Mutating a minibinder against a cyclophilin TM1367-like protein

Target, a cyclophilin TM1367-like domain-containing protein from Pseudomonadota: MRKLKISVGKVHLEVELLDTPTADAIYAAAPFESRAATWDGEVYFTIPVKAEREADARAVVELGELAYRVEGEAVVIAFAPTPASVGDEIRLAAPENIWAKGPVEPHAMLKIEPGELVKVEPVSA

Starting binder, 80 residues: NESRADRREIIKLLRQVLEALEEEDKDRAKDLIEEALSIAKDPKTKKVVQQLLNFSQVNGYEGSAKEQIAKKIEKWLASQ

Folding the sequences together gives this model.
């Protein structure tokens, strides 16, 4: 099972990659750095990966699912309702490729400030 | 610290962003957000305007992104 460590400032997250073309591309590109941005209910950052929207892309996600936003070439970690949400659902701006899962903790996500350094690294020896 | 005149100008600029979004004028929307950022001094206001700029640069100004940007601006305006 392929794993990546995502660090956003002091927040660390180890994610397990799904078997998808987007996950393949992100894994092949790692390691890389980025800078975090925040929005209501999400942390996102651009990555050096171009990928096409996948047939099973979803707009509504479960806590712990990591998305790739094709239009922004960005990883999205949604952890709470967004301006697009109805009720308590976690809804993204558009259908996005789900590529990994990890133990996303909303209170930790809320502490992330815009501009914090993002590192994405393989978990290996 | 922001003056009352500066705050009124930021409010005016963000209302104009809503107009620009309605007219599908993304260049104007971007310019208006950048102008609001240039005069914002209150940390909370700066954060909101910076979030608008970052979000729009990554996600654009159309479709669901347009709706989210508008809702964020409307929420901020209502709190003023």
């Amino acid at each position: 099972m392929r794993k990546l460590k995502i660090s956003v400032g002091k927040v660390h997250l180890e994610v397990e990659l799904l078997d998808t073309p987007t996950a393949d591309a992100i894994y092949a590109a790692a390691p890389f750095e980025s800078r975090a941005a925040t929005w209501d209910g999400e942390v996102y950052f651009t990555i050096p990966v171009k990928a096409e929207r996948e047939a099973d892309a979803r707009a509504v996600v479960e806590l712990g699912e990591l998305a790739y936003r094709v239009e922004g070439e960005a990883v999205v970690i949604a952890f709470a309702p967004t301006p697009a949400s109805v009720g308590d659902e976690i809804r993204l701006a558009a259908p996005e490729n789900i590529w990994a899962k990890g133990p996303v903790e909303p209170h930790a996500m809320l502490k992330i400030e815009p501009g914090e350094l993002v590192k994405v690294e393989p978990v290996s020896a | 610290n922001e003056s009352r005149a500066d705050r009124r100008e930021i409010i005016k600029l963000l209302r104009q962003v809503l107009e620009a979004l309605e007219e599908e004028d993304k260049d104007r929307a971007k310019d208006l957000i950048e102008e609001a950022l240039s005069i914002a001094k209150d940390p909370k206001t700066k954060k909101v305007v910076q979030q608008l700029l970052n979000f729009s640069q990554v996600n654009g100004y159309e479709g669901s992104a347009k709706e989210q940007i508008a809702k964020k601006i409307e929420k901020w305006l209502a709190s003023q």

The site spans target strands carrying W39, Y44 and R69, and loops carrying D40, P83, A93 and E113. Binder helix 3 lies against the strands through Q51, L52, F55, V58 and N59, while helix 4 meets the loops and target W39 through S64, Q68, K71 and K72. All structures and binding effects here are computed, not measured. Each variant is made from the parent, the best design so far, and compared with it.

1. With N54S/K71Q, the modelled complex seems more loosely bound. On helix 3, binder N54 only grazes target Y44, whereas S54 hydrogen-bonds to it through the binder backbone. On helix 4, Q71 still rests against target P83 but loses the lysine's hydrogen bond to that residue's backbone. The shorter side chain may cost more than the serine gains, though the effects are not separated. The starting design remains the parent.

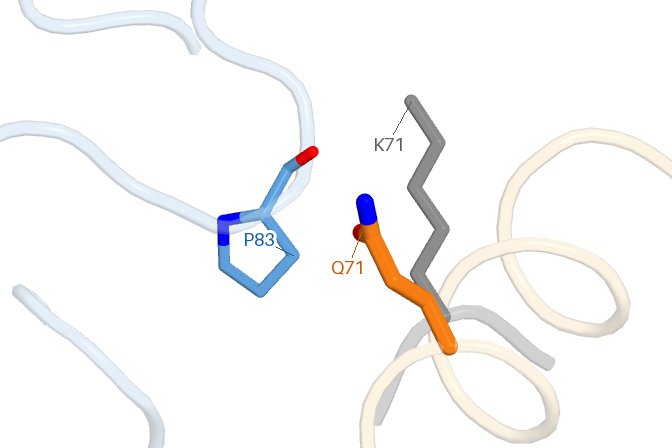
Binder K71Q beside target P83, with the old side chain in gray, the new one in orange and the target in blue. Here and below, any dashes link polar atoms that lie close in one sampled model; the text counts only contacts that most of the models share.

2. Predicted affinity for the K47M/S64H variant goes down. Binder K47 forms a salt bridge with target E113, which the uncharged M47 trades for a glancing contact with target P114. Binder H64 keeps the serine's contacts with target A93 and adds packing against A94. The lost charge pair is a plausible cause, and neither mutation is kept.

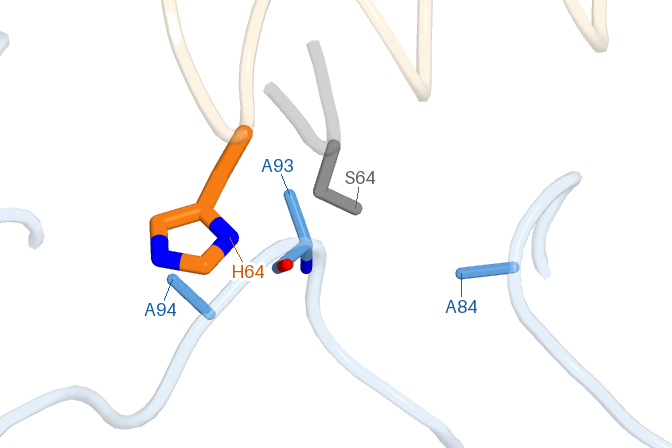
Binder S64H with target A84, A93 and A94.

3. Applied to the parent, F55M/N59F strongly disfavors predicted binding. In the parent, binder F55 lies against the rings of target W39 and Y44, and binder N59 hydrogen-bonds to target R69. The variant cannot be placed reliably, so its contacts are unknown. Losing the ring at 55, the polar group at 59, or both could be responsible. The parent stands.

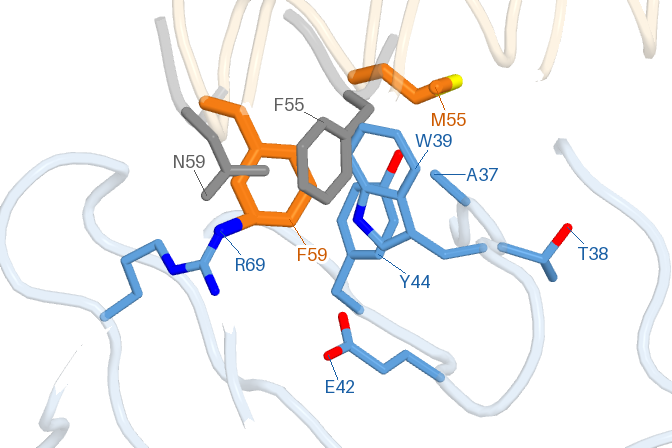
Binder F55M/N59F with target W39, E42, Y44 and R69.

4. The binder bearing S64P/K72I is predicted to engage the target far less tightly than the parent does. No dependable binding geometry emerges. Proline lacks the hydroxyl of binder S64, which hydrogen-bonds to the backbone of target A93, and it may distort helix 4. Isoleucine cannot replace the salt bridge from binder K72 to target D40. Both are dropped.

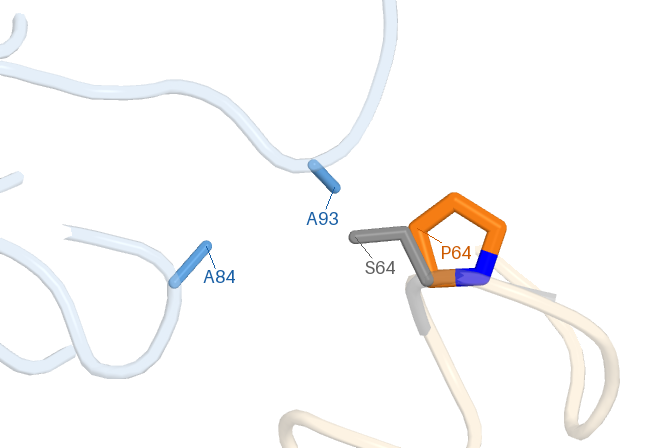
Binder S64P, laid onto the parent's pose, near target A84 and A93.

5. Once S64T/Q68N is made, the computed interaction with the target is undermined. Binder T64 reproduces the serine's contacts with target A93. Binder N68 still hydrogen-bonds to target W39 but, one methylene shorter than glutamine, no longer packs against target P83, A84 and A93. This suggests that reach matters at 68 alongside the amide. The parent is unchanged.

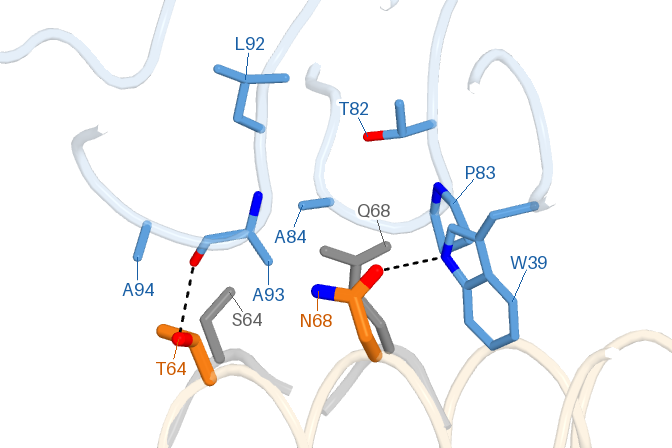
Binder S64T/Q68N with target W39, P83, A84 and A93.

6. With R8E/N59Y, predicted binding goes up. Binder position 8, on helix 1, makes no persistent target contact as either residue. Where binder N59 reaches only target R69, Y59 packs against target Y44, R69 and A93, hydrogen-bonds to E42 and bonds to R69 through its own backbone. A ring tipped with a hydroxyl seems to suit this partly nonpolar, partly charged patch, although the tyrosine is not tested alone. Nearby contacts shift, with binder N54 settling against target A37 and Y44 while binder F55 loses its packing on Y44. This variant becomes the parent.

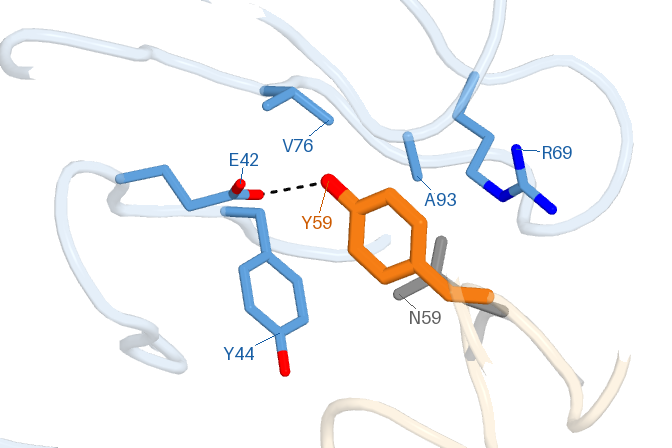
Binder N59Y with target E42, Y44, R69, V76 and A93.

7. With Q51Y/K71L, the modelled complex seems much more loosely bound. Binder Q51 hydrogen-bonds to target T38 while lying against W39, and binder K71 hydrogen-bonds to the backbone of target P83. Tyrosine may be too bulky for the first site, and leucine has no side-chain donor for the second, but the variant's placement is too uncertain to check either idea. Neither is retained.

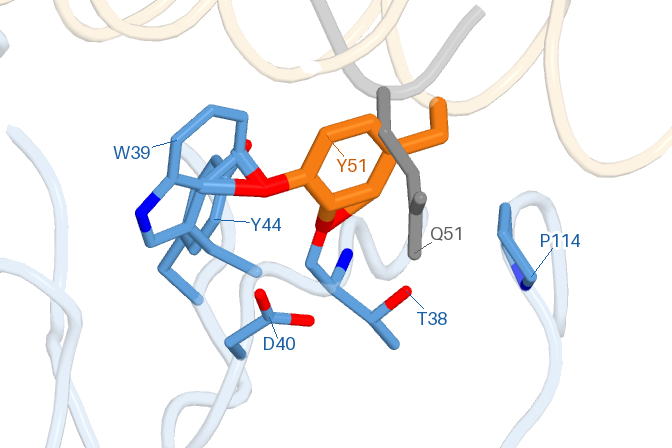
Binder Q51Y with target T38, W39, D40, Y44 and P114.

8. Predicted affinity for the F55A/Y59I variant falls sharply. The mutations remove the rings that helix 3 sets against target W39, Y44 and R69, along with the hydroxyl that reaches target E42. No trustworthy pose results. Alanine and isoleucine probably cover too little of this surface, and the parent stays.

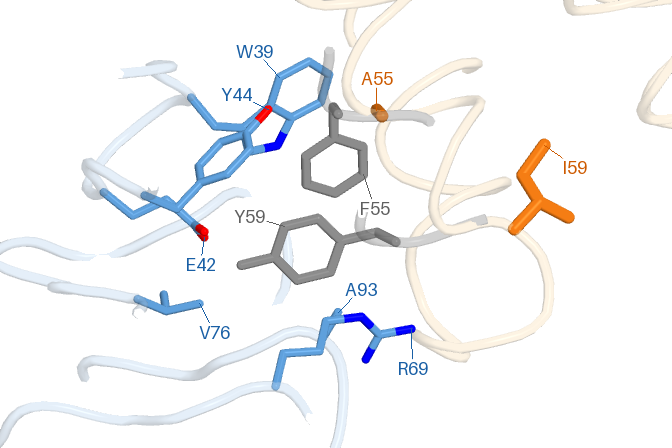
Binder F55A/Y59I, laid onto the parent's pose, with target W39, E42, Y44 and R69.

9. Applied to the parent, V58M/K72H heavily disfavors computed binding. Binder M58 keeps the valine's packing on target Y44 and spreads onto R69, G72 and A74. However, neighboring binder Y59 loses its packing on Y44 and its backbone hydrogen bond to R69. Binder H72 stays against target W39 but exchanges the salt bridge with target D40 for a hydrogen bond. Crowding of the tyrosine or loss of the charge pair may outweigh the added packing. The variant is set aside.

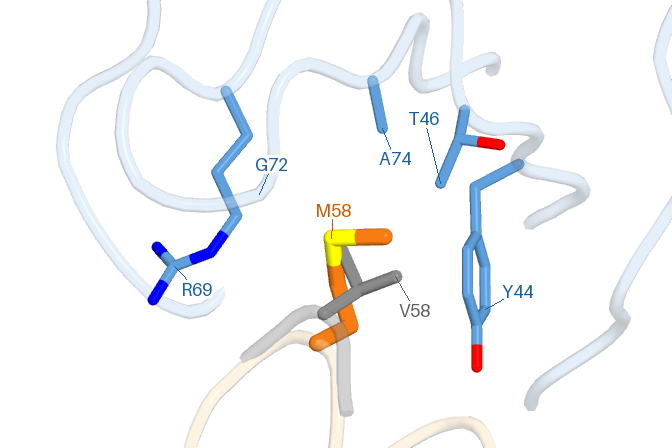
Binder V58M with target Y44, T46, R69, G72 and A74.

10. The binder bearing L52I/N54S is expected to engage the target about as tightly as the parent does. Binder I52 lies against target W39 as leucine does, while S54 only brushes target A37 and Y44. Binder Y59 also loses its packing on Y44, and binder K71 its hydrogen bond to target P83. These contacts appear dispensable here, which cautions against blaming the previous result on lost Y44 packing alone. The parent is retained.

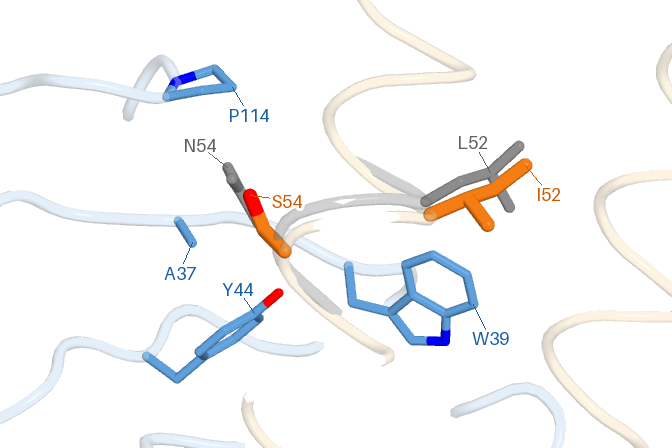
Binder L52I/N54S with target A37, W39, Y44 and P114.

11. Once Y59N/K75E is made, the predicted interaction is severely undermined. Back as asparagine, binder position 59 contacts only target R69 and gives up E42, Y44 and A93. Binder K75 has no persistent partner, but E75 puts a carboxylate close to target D40. Charge repulsion probably compounds the loss of the ring, and both mutations are discarded.

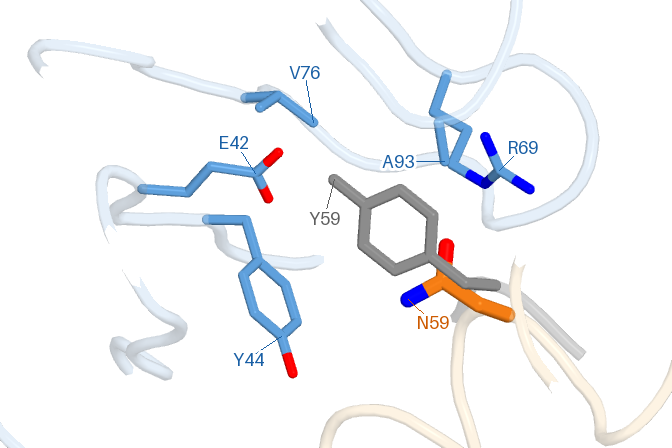
Binder Y59N with target E42, Y44, R69, V76 and A93.

12. With F55M/Y59F, predicted binding drops steeply. The model finds no convincing pose. Phenylalanine preserves the ring at binder position 59 but cannot hydrogen-bond to target E42, and methionine removes the aromatic face that binder F55 presents to target W39. Both variants containing F55M so far fare badly, which points to a need for that ring, though each also puts phenylalanine at 59. The parent carries on.

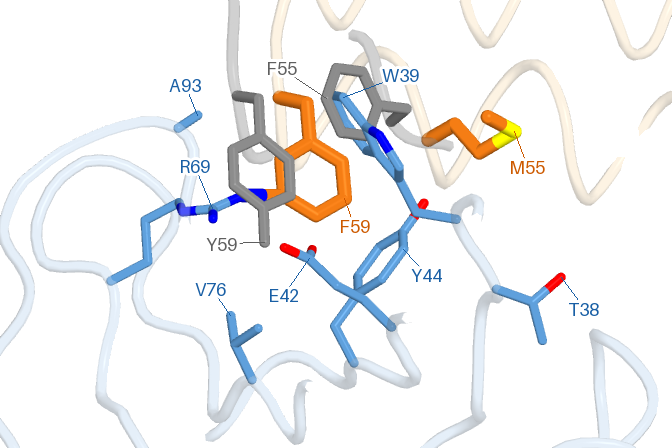
Binder F55M/Y59F with target W39, E42, Y44 and R69.

13. With Q51D/Y59Q, the computed complex seems far more loosely bound. Binder D51 keeps the glutamine's contacts with target T38 and W39, but Q59 retains only packing against target R69. Binder K47 exchanges its salt bridge with target E113 for a hydrogen bond to T38, perhaps drawn toward the new aspartate. The missing tyrosine and the diverted lysine may both contribute. Neither mutation goes forward.

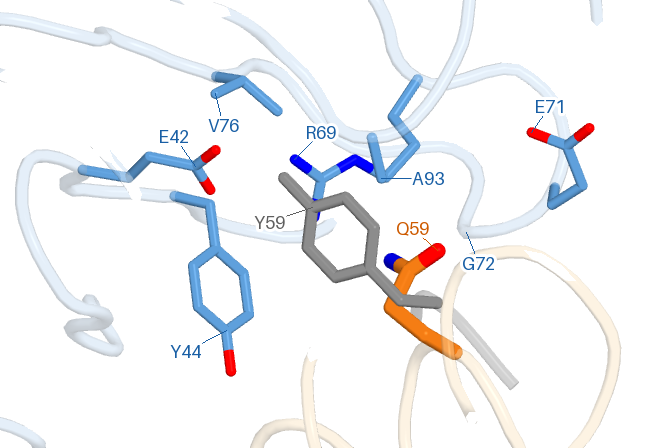
Binder Y59Q with target E42, Y44, R69, E71 and A93.

14. Predicted affinity for the Y59N/K72R variant goes down by a wide margin. Binder N59 again reaches only target R69, and binder N54 loses its hold on target A37 and Y44. Binder R72 packs against target W39 but does not pair with target D40, which binder K75 takes up instead. Keeping a positive charge at 72 therefore does not guarantee the same contact, although loss of the tyrosine is the recurring suspect. The parent is kept.

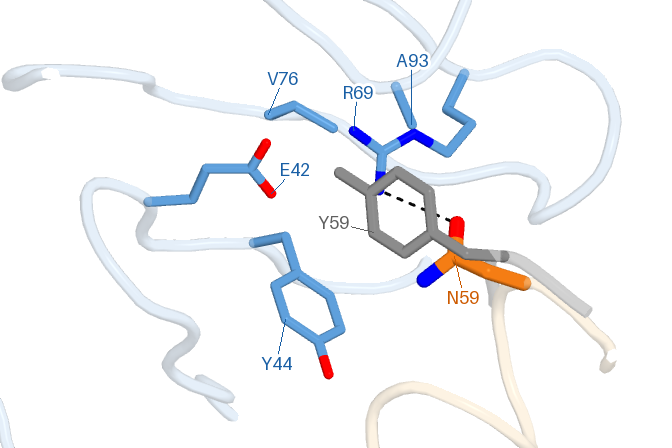
Binder Y59N among target E42, Y44, R69, V76 and A93.

15. Applied to the parent, N54D/K75R favors predicted binding. Binder D54 still rests on target A37 but loses its backbone hydrogen bond to target Y44, and binder K71 loses its bond to target P83. Binder R75 forms a salt bridge with target D40, where the lysine has no lasting contact. This added charge pairing is the likeliest source of the gain, though the aspartate may share in it. The variant becomes the parent.

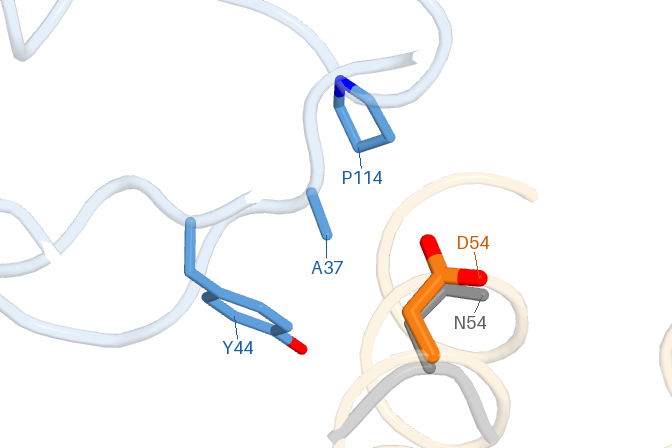
Binder N54D with target A37, Y44 and P114.

16. The binder bearing D54I/Q68M is modelled as engaging the target much less tightly than the parent does. Binder I54 hardly reaches target A37 or Y44. Binder M68 packs against target W39 and A93, but lacks the glutamine's hydrogen bond to W39 and its packing on target P83. Binder Y59 also loses its contacts with target E42 and A93. Together with variant 5, this suggests that position 68 needs both length and polarity. Both mutations are dropped.

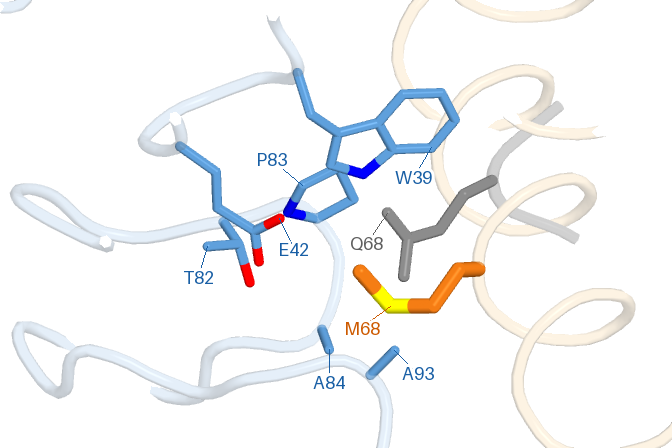
Binder Q68M with target W39, E42, P83, A84 and A93.

17. Once K30D/D31S is made, the predicted interaction is preserved at about the parent's level. Both positions lie on binder helix 2 and have no stable target contact before or after. Elsewhere, binder E62 gains a salt bridge with target R69 but also approaches the like-charged target E71. Binder S64 gains a backbone hydrogen bond with target A93, while binder Y59 loses packing on target Y44. These shifts may offset one another, and the parent stays.

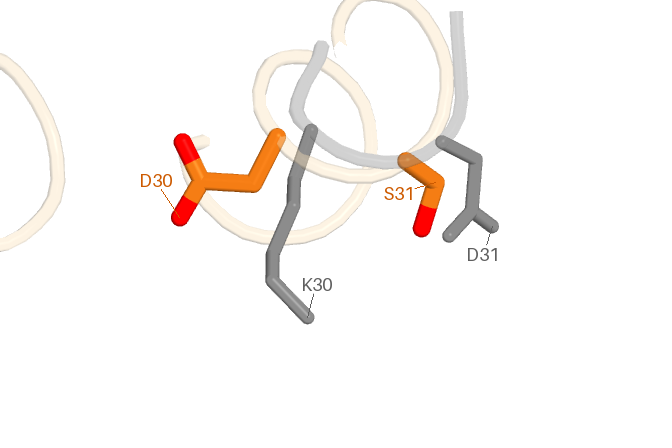
Binder K30D/D31S, with no target residue near enough to draw.

18. With E2M/S56G, predicted binding goes up. Binder position 2 lies in a loop at the N-terminus and position 56 in helix 3, and neither holds a steady contact with the target before or after. The contacts do not explain the gain. Both mutations are carried forward.

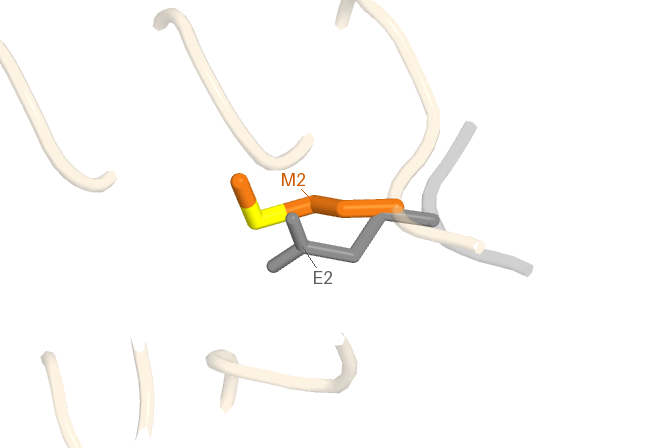
Binder E2M, with no target residue near enough to draw.

The best design overall is variant 18, which carries E2M/R8E/N54D/S56G/N59Y/K75R relative to the start. It is predicted to bind far better than the starting design, and its interface is modelled with confidence.

Final binder: NMSRADREEIIKLLRQVLEALEEEDKDRAKDLIEEALSIAKDPKTKKVVQQLLDFGQVYGYEGSAKEQIAKKIERWLASQ

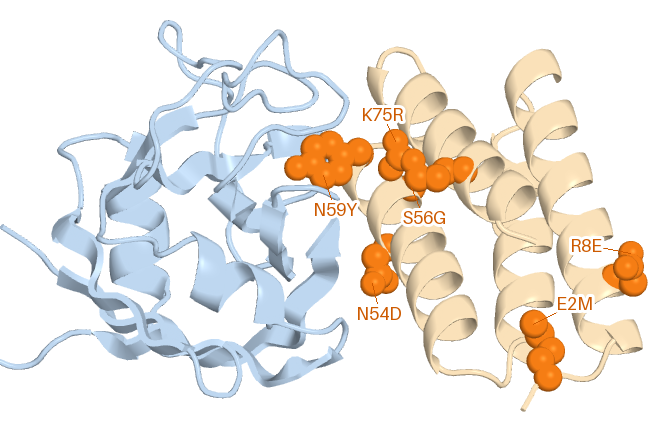
The whole final complex, with the target in pale blue, the binder in pale orange and side chains that differ from the start as orange spheres.

The predictions favor a binder that surrounds target W39 and covers target Y44, although every variant changes two residues, so preferences at single positions are inferences. On helix 3, they favor phenylalanine at 55 against those rings and tyrosine at 59, which packs among target Y44, R69 and A93 and hydrogen-bonds to E42. Glutamine at 51 supplies a hydrogen bond to target T38, leucine or isoleucine at 52 lies against W39, and a compact valine at 58 sits on Y44. Binder position 54 appears to accept several small polar residues. On helix 4, serine at 64 fits against target A93, and glutamine at 68 both bonds to W39 and reaches target P83.

Around this core, the predictions favor positive charges facing the target's acids, with binder K47 at target E113 and binder K72 at target D40. Arginine at 75 accompanies a gain, although its salt bridge to D40 is not among the final model's contacts. They disfavor variants that replace binder F55 or Y59, remove the charge at 47 or 72, shorten Q68 or make it nonpolar, add bulk at 51 or 58, or place an acid beside target D40.